# A minibinder against a HicB-like antitoxin

The target is a HicB-like antitoxin domain-containing protein from Enterobacterales. Its binding site combines aromatic-rich strands, nearby loops and a helix bearing both hydrophobic and acidic side chains.

Target sequence: MRYPVFVFMTKSGTYDGYFVDAIGCFFAGDTFDEALRDAELSFKQYMEVLAEDGGHTPAPSDEAACIDDPRLAQDNGVLAFVEIVHQA

Starting binder, 89 residues: SMSMAEQVADIVDKEVNNFVDNAERLGGLAEKLAFKVLKVRVLSKAEAVEGVSEEIIDLIEEFFREVSEEGLDTLEEKARELMDKIREN

The two are predicted to dock like this:
Amino acid sequence: MRYPVFVFMTKSGTYDGYFVDAIGCFFAGDTFDEALRDAELSFKQYMEVLAEDGGHTPAPSDEAACIDDPRLAQDNGVLAFVEIVHQA
Amino acid sequence: SMSMAEQVADIVDKEVNNFVDNAERLGGLAEKLAFKVLKVRVLSKAEAVEGVSEEIIDLIEEFFREVSEEGLDTLEEKARELMDKIREN
């Protein structure tokens, strides 16, 4: 499944981001590509913690739902997608 | 190349700053969930650092316990204290 993320550059020139559909699922990296790899790890750890609390994996939003999200412009960020492989 | 202590301190710094930068948009249960995830992220990354000592892992665990007990408003101050303790080892 492809999950939308917002990624933005910090003042120090590193990258921060968060998942549109997973409230509180943050990630970071020294480069854009490292940030996206960290996003996959962060989402898996988020799902483990969420499952302990009895929560369900959120469904991904599509690109159309994200383009008009005010958070994208607010942070001067970019929209990207992270491939998440769900284990049965 | 960075020393073990500098690598672990850098992990704490980056993870806490990432959390702080994003937590202002959260409240209530979402913030608590994000804090639990922060602990998992910091510990898993620190444990992956070659040569990390059990003393440093214990310092990190104590830090998360103290913040949990005293409140998230203590996070940044206690993170700076933790990083100083890590660098001293």

Binder helix 1 lies against the target's strands, and binder helix 2 against that target helix. All structures and binding outcomes here come from computation, not experiment. Changes are always to the binder, and each candidate is compared with the parent, the best design so far.

## Helix 1 and the target's strands

The first candidate is Leu26Thr + Met83Lys. Leu26 rests on target Phe26, while Met83, in helix 4, has no stable contact. The modelled interface improves greatly, making this the parent. Thr26 packs on target Tyr18, and binder Asn22 and Arg25 reach target Gly17 and Phe8, respectively. Lys83 stays out of contact, so the smaller threonine may be letting helix 1 settle, though it is not tested alone.

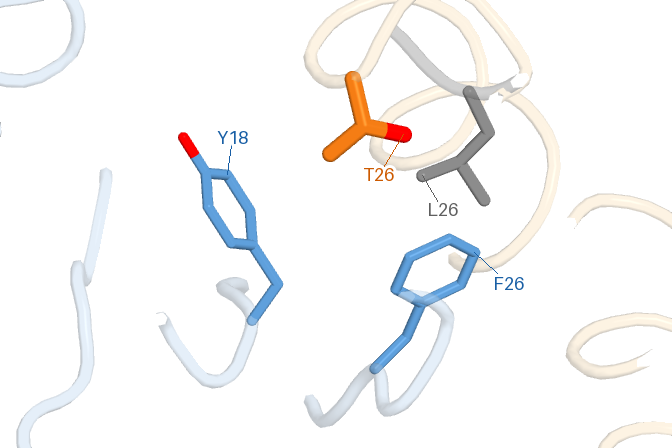
Leu26Thr near target Tyr18 and Phe26, with the old binder laid onto the new pose, the old side chain gray, the new orange and target residues blue. Throughout, dashed lines are the polar contacts of just the one model drawn; only those that persist from model to model count as bonds in the text.

Next comes Ala23Trp + Arg25Met. Ala23 grazes target Phe26; Arg25 lies on target Phe8 and Tyr18 and forms salt bridges with Asp16 and Asp75. The modelled interface deteriorates sharply. Trp23 packs on Phe26 and Met25 keeps the aromatic contacts, but the salt bridges are gone. Lost charge, tryptophan's bulk or both could be responsible.

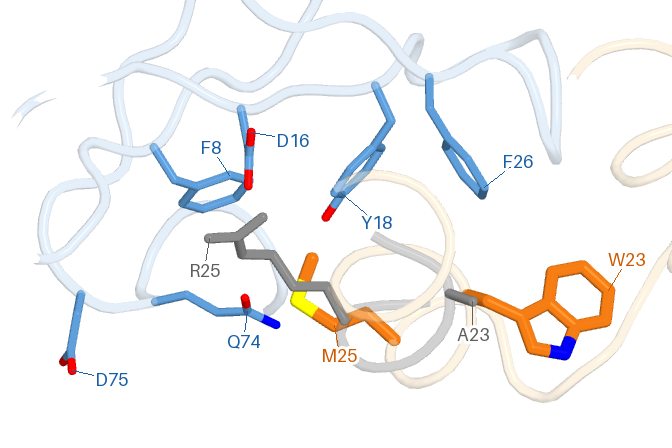
Ala23Trp + Arg25Met with target Phe8, Asp16, Tyr18, Phe26 and Asp75.

## Across both binding helices

In Asn22His + Arg41Tyr, Asn22 starts out touching target Phe26 and hydrogen-bonded to the Gly17 backbone. Arg41 pairs with target Asp38 and hydrogen-bonds to Ser42. A large deterioration of the modelled interface follows. No reliable pose emerges, so contacts cannot explain it.

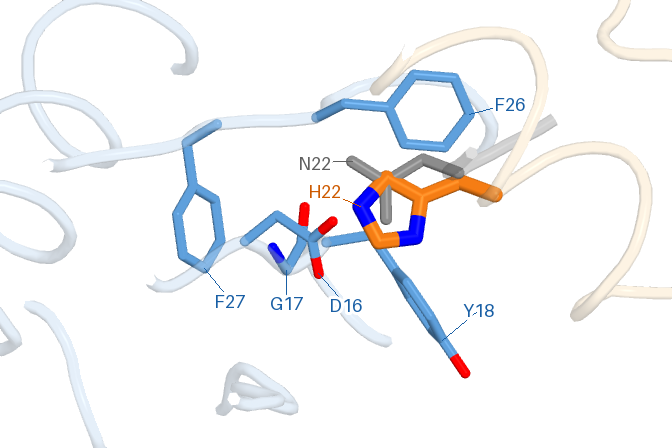
Asn22His near target Asp16, Gly17 and Phe26.

Lys14Gln + Lys36Leu replaces a lysine that brushes target Asp30 and another that lies on target Val49 and pairs with Asp53. Here the modelled interface deteriorates markedly. Leu36 keeps Val49 but cannot form the salt bridge, and Gln14 has no lasting contact. Removing positive charge opposite an acidic surface is the likely cost.

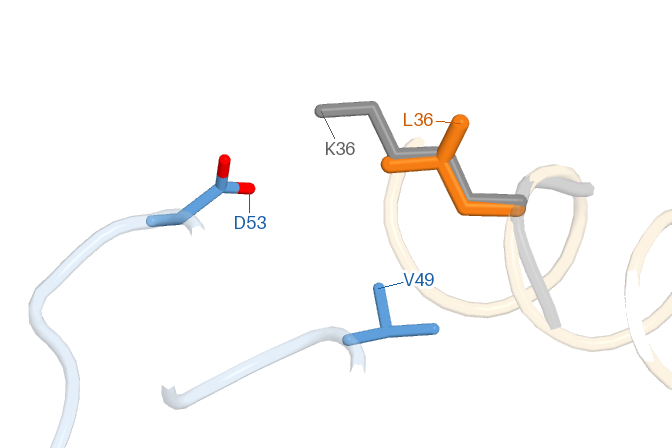
Lys36Leu with target Val49 and Asp53.

Phe19Trp + Ala23Arg + Leu33His + Ala34Pro alters both helices. Phe19, Ala34 and, lightly, Ala23 touch target Phe26; Ala34 also meets target Gly24, and Leu33 covers Tyr46 and Val49. The modelled interface deteriorates greatly. Trp19 retains Phe26, Arg23 only grazes it and Pro34 loses it, while binder Asn22 leaves target Gly17. His33 adds target Leu50, but a polar ring may suit that hydrophobic patch poorly, and proline may disturb helix 2.

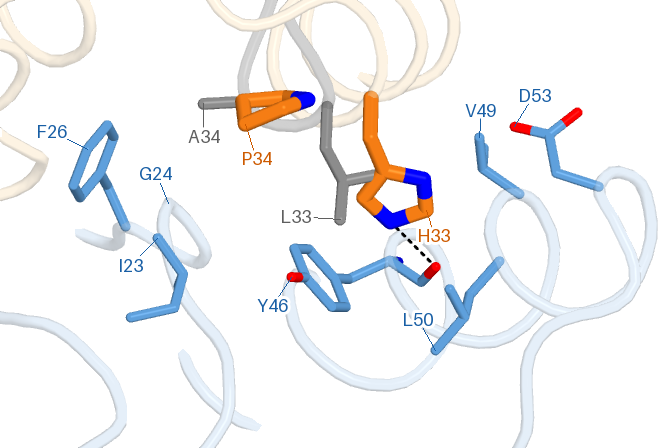
Leu33His + Ala34Pro with target Gly24, Phe26, Tyr46, Val49 and Leu50.

Another candidate is Asn22Gln + Arg25Phe + Leu29Lys + Val40Trp. Asn22 and Arg25 hold the strands as before, Leu29 skims target Ile23, and Val40 sits on target Gln45. The result is a steep deterioration of the modelled interface. Gln22 and Trp40 preserve the old contacts, but Lys29 has no steady partner and Phe25 merely brushes Ile23. Losing arginine's packing and salt bridges plausibly contributes.

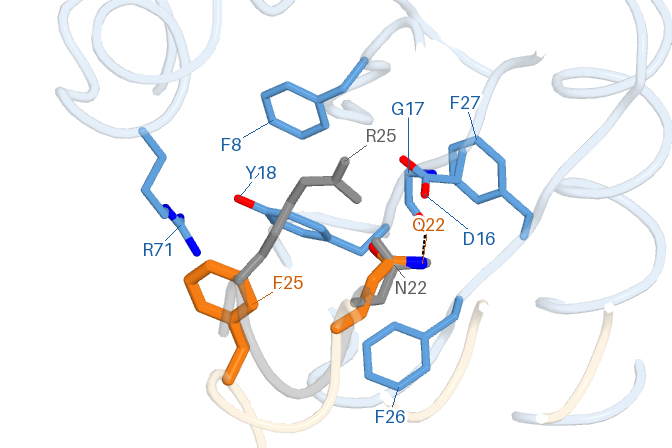
Asn22Gln + Arg25Phe with target Phe8, Asp16, Gly17, Tyr18 and Phe26.

With Phe19Ala + Val37Asn, the outgoing phenylalanine contacts target Phe26, and the valine target Tyr46 and Val49. The modelled interface deteriorates by a wide margin. Ala19 still touches Phe26, and Asn37 keeps Tyr46 while hydrogen-bonding to the target's Gly24 backbone, but binder residues 33 and 37 both lose Val49. The new bond apparently cannot repay the thinner hydrophobic packing.

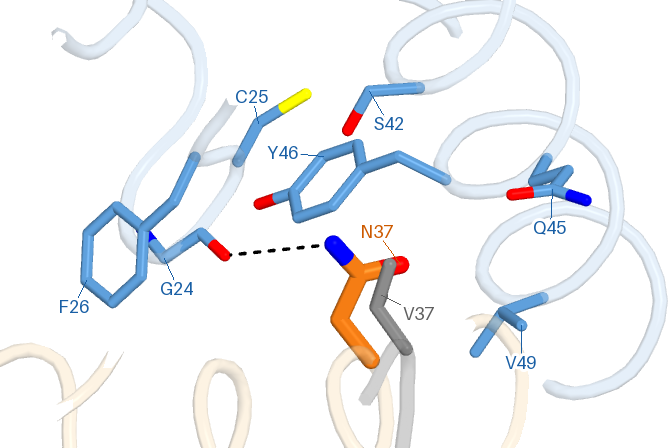
Val37Asn near target Gly24, Tyr46 and Val49.

Arg25Lys + Lys45Leu changes the arginine linking target Asp16 and Asp75, and a lysine paired with target Asp38. The modelled interface deteriorates. Lys25 keeps the aromatic packing and the Asp16 bridge but only packs against Asp75, and Leu45 has no stable contact. Either lost salt bridge could matter.

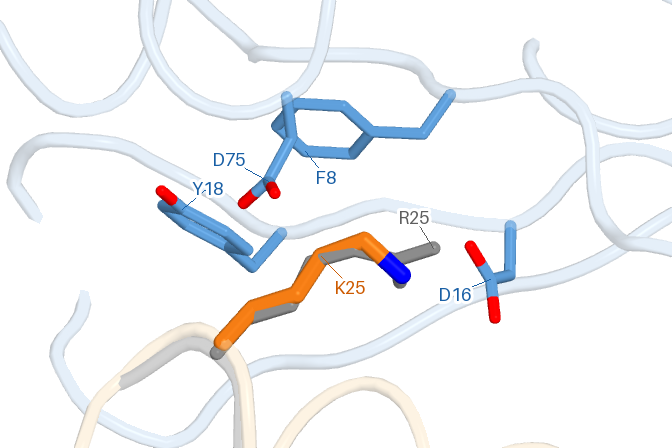
Arg25Lys with target Phe8, Asp16, Tyr18 and Asp75.

## Around target Phe26 and Ile23

Ala23Leu, on its own, enlarges the side chain that just reaches target Phe26. The modelled interface improves, and this candidate becomes the parent. Leu23 packs properly against the ring, probably filling space that alanine leaves open. Tryptophan also reached the ring, but its accompanying change prevents a clean comparison.

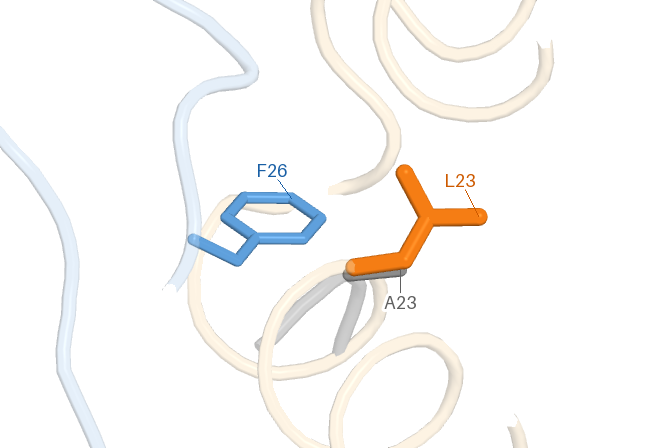
Ala23Leu beside target Phe26.

Ala30Leu makes the same substitution in the binder's loop, where alanine rests on target Ile23. The modelled interface deteriorates. Leu30 touches the same residue and gains no other partner, so the contacts offer little explanation.

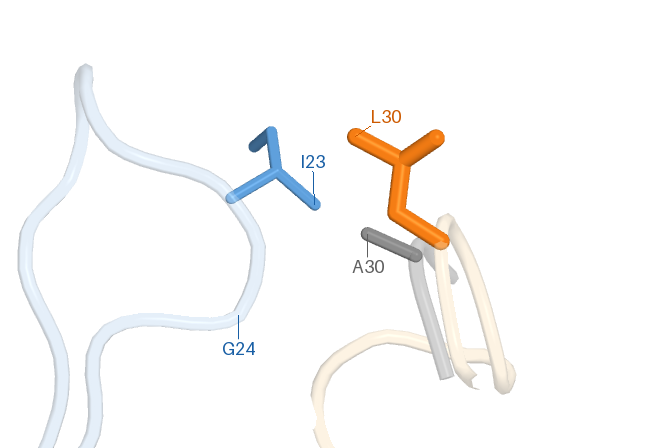
Ala30Leu near target Ile23 and Gly24.

Asn22Leu + Thr26Ser replaces the asparagine bonded to target Gly17 and the threonine on target Tyr18. For the modelled interface, this brings a large deterioration. Leu22 spreads over target Phe8, Asp16, Tyr18 and Phe26, without the backbone bond. Ser26 only grazes Phe26, and binder Arg25 loses Tyr18 and its Asp16 bridge. Leucine's shape may fit poorly, or threonine's methyl group may be missed.

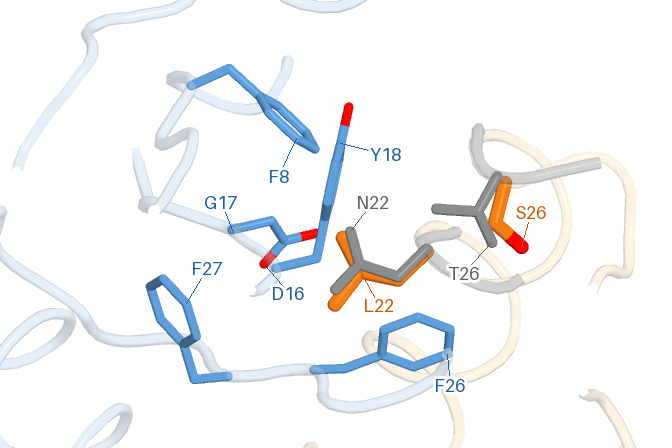
Asn22Leu + Thr26Ser with target Phe8, Asp16, Gly17, Tyr18 and Phe26.

## The strands and the acidic patch at target Asp38

Asn22Leu + Arg25Tyr + Ala34Trp + Arg41Lys changes residues that contact, respectively, target Gly17 and Phe26; Phe8, Tyr18 and Asp16; Gly24 and Phe26; and Asp38 and Ser42. The modelled interface deteriorates severely, leaving no trustworthy pose. Tryptophan could be too large for alanine's place, but no single change can be blamed.

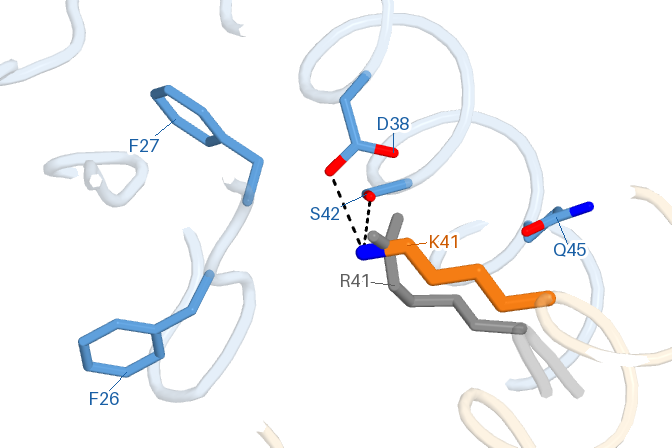
Arg41Lys near target Asp38, Ser42 and Gln45.

In Arg41Glu + Ser44Asn, the arginine is the partner of target Asp38 and Ser42, and the serine barely reaches target Gln45. Again the modelled interface deteriorates greatly. Glu41 keeps the Ser42 bond and packs on Gln45, which binder Val40 loses; Asn44 remains marginal. Replacing a salt bridge with a like charge near Asp38 is the probable cause.

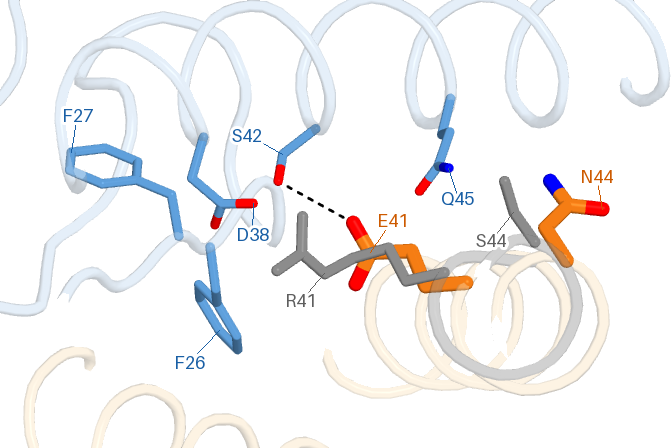
Arg41Glu + Ser44Asn with target Asp38, Ser42 and Gln45.

Next is Asn17Asp + Phe19Tyr + Asn22Met + Ala30Asn. Asn17 has no steady contact, Phe19 and Asn22 touch target Phe26, Asn22 bonds to target Gly17, and Ala30 rests on target Ile23. The modelled interface improves, and all four changes pass into the new parent. Met22 packs across target Phe8, Asp16, Gly17 and Phe26, while Asn30 adds a hydrogen bond to the Ile23 backbone. Tyr19 keeps Phe26, and Asp17 stays out of contact. Binder Asn18 gains a bond to Asp16, as Arg25 gives up its bridge there and its Tyr18 contact. Methionine's flexibility and the loop's new bond may both help, though neither is isolated.

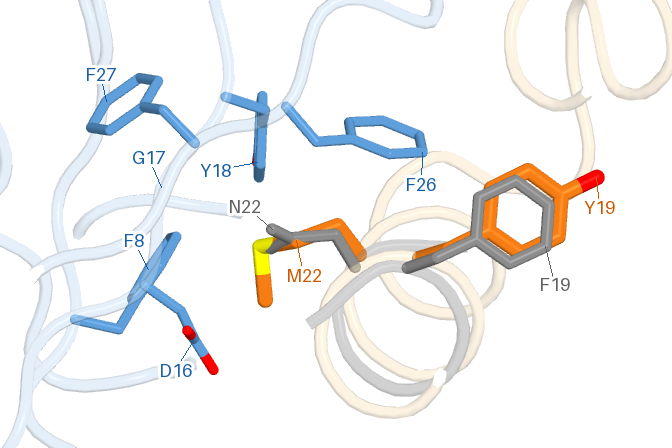
Phe19Tyr + Asn22Met with target Phe8, Asp16, Gly17 and Phe26.

Lys14Glu + Ala34Gly + Val37Thr + Arg41Phe replaces the lysine near target Asp30, the alanine on Gly24 and Phe26, the valine on Tyr46 and Val49, and the arginine at Asp38. The modelled interface deteriorates drastically. With no dependable pose, lost positive charge and weaker packing are only guesses at the cause.

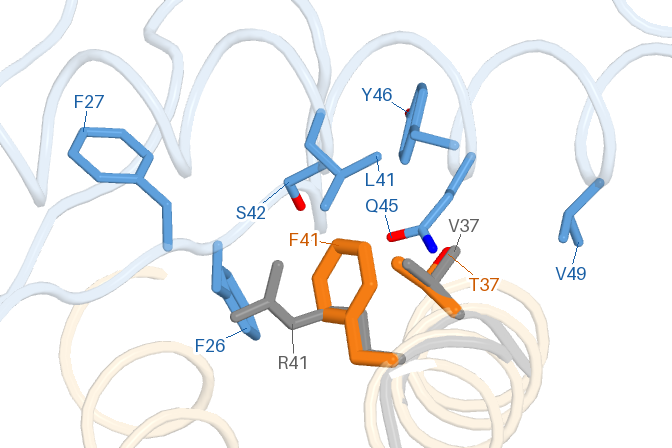
Val37Thr + Arg41Phe, laid onto the parent's pose, near target Ser42, Tyr46 and Val49.

Arg41Gln alone neutralizes the residue that engages target Asp38 and Ser42. The modelled interface deteriorates. Gln41 keeps Ser42 and bonds to the target's Phe26 backbone, and binder Lys14 pairs with target Asp30. These gains evidently fall short of replacing arginine's salt bridge to Asp38.

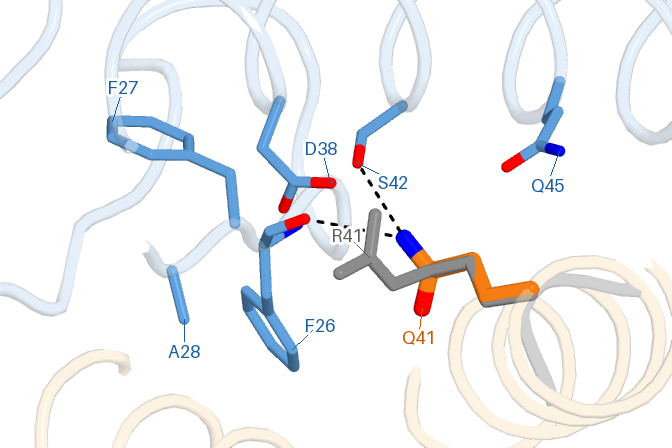
Arg41Gln with target Phe26, Asp38 and Ser42.

## What the target wants

The best design carries Asn17Asp + Phe19Tyr + Asn22Met + Ala23Leu + Leu26Thr + Ala30Asn + Met83Lys. Its modelled interface is confidently predicted and greatly improved over the start.

Final binder: SMSMAEQVADIVDKEVDNYVDMLERTGGLNEKLAFKVLKVRVLSKAEAVEGVSEEIIDLIEEFFREVSEEGLDTLEEKARELKDKIREN

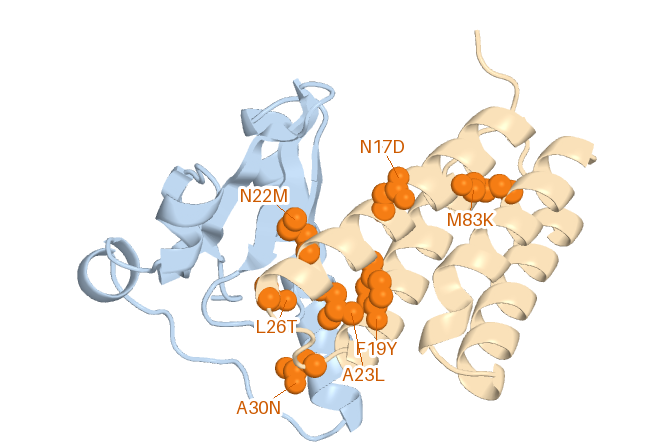
The final complex, with the target pale blue, the binder pale orange and side chains that differ from the start as orange spheres.

The predictions favor a hydrophobic center around target Phe26, covered by an aromatic residue at binder position 19, methionine at 22, leucine at 23 and a small alanine at 34. Binder Thr26 sits on target Tyr18, Asn18 and Asn30 supply backbone hydrogen bonds, and Leu33 and Val37 cover target Tyr46 and Val49.

Around this center, the models favor positive side chains: binder Arg25 facing target Asp75, Lys36 facing Asp53, and Arg41 and Lys45 facing Asp38. Only Leu23 and Arg41 are directly supported by single changes; the other preferences rest on contacts and combined changes. The predictions argue against neutralizing or reversing those charges, putting polar residues at binder positions 33 and 37, or placing leucine at 30.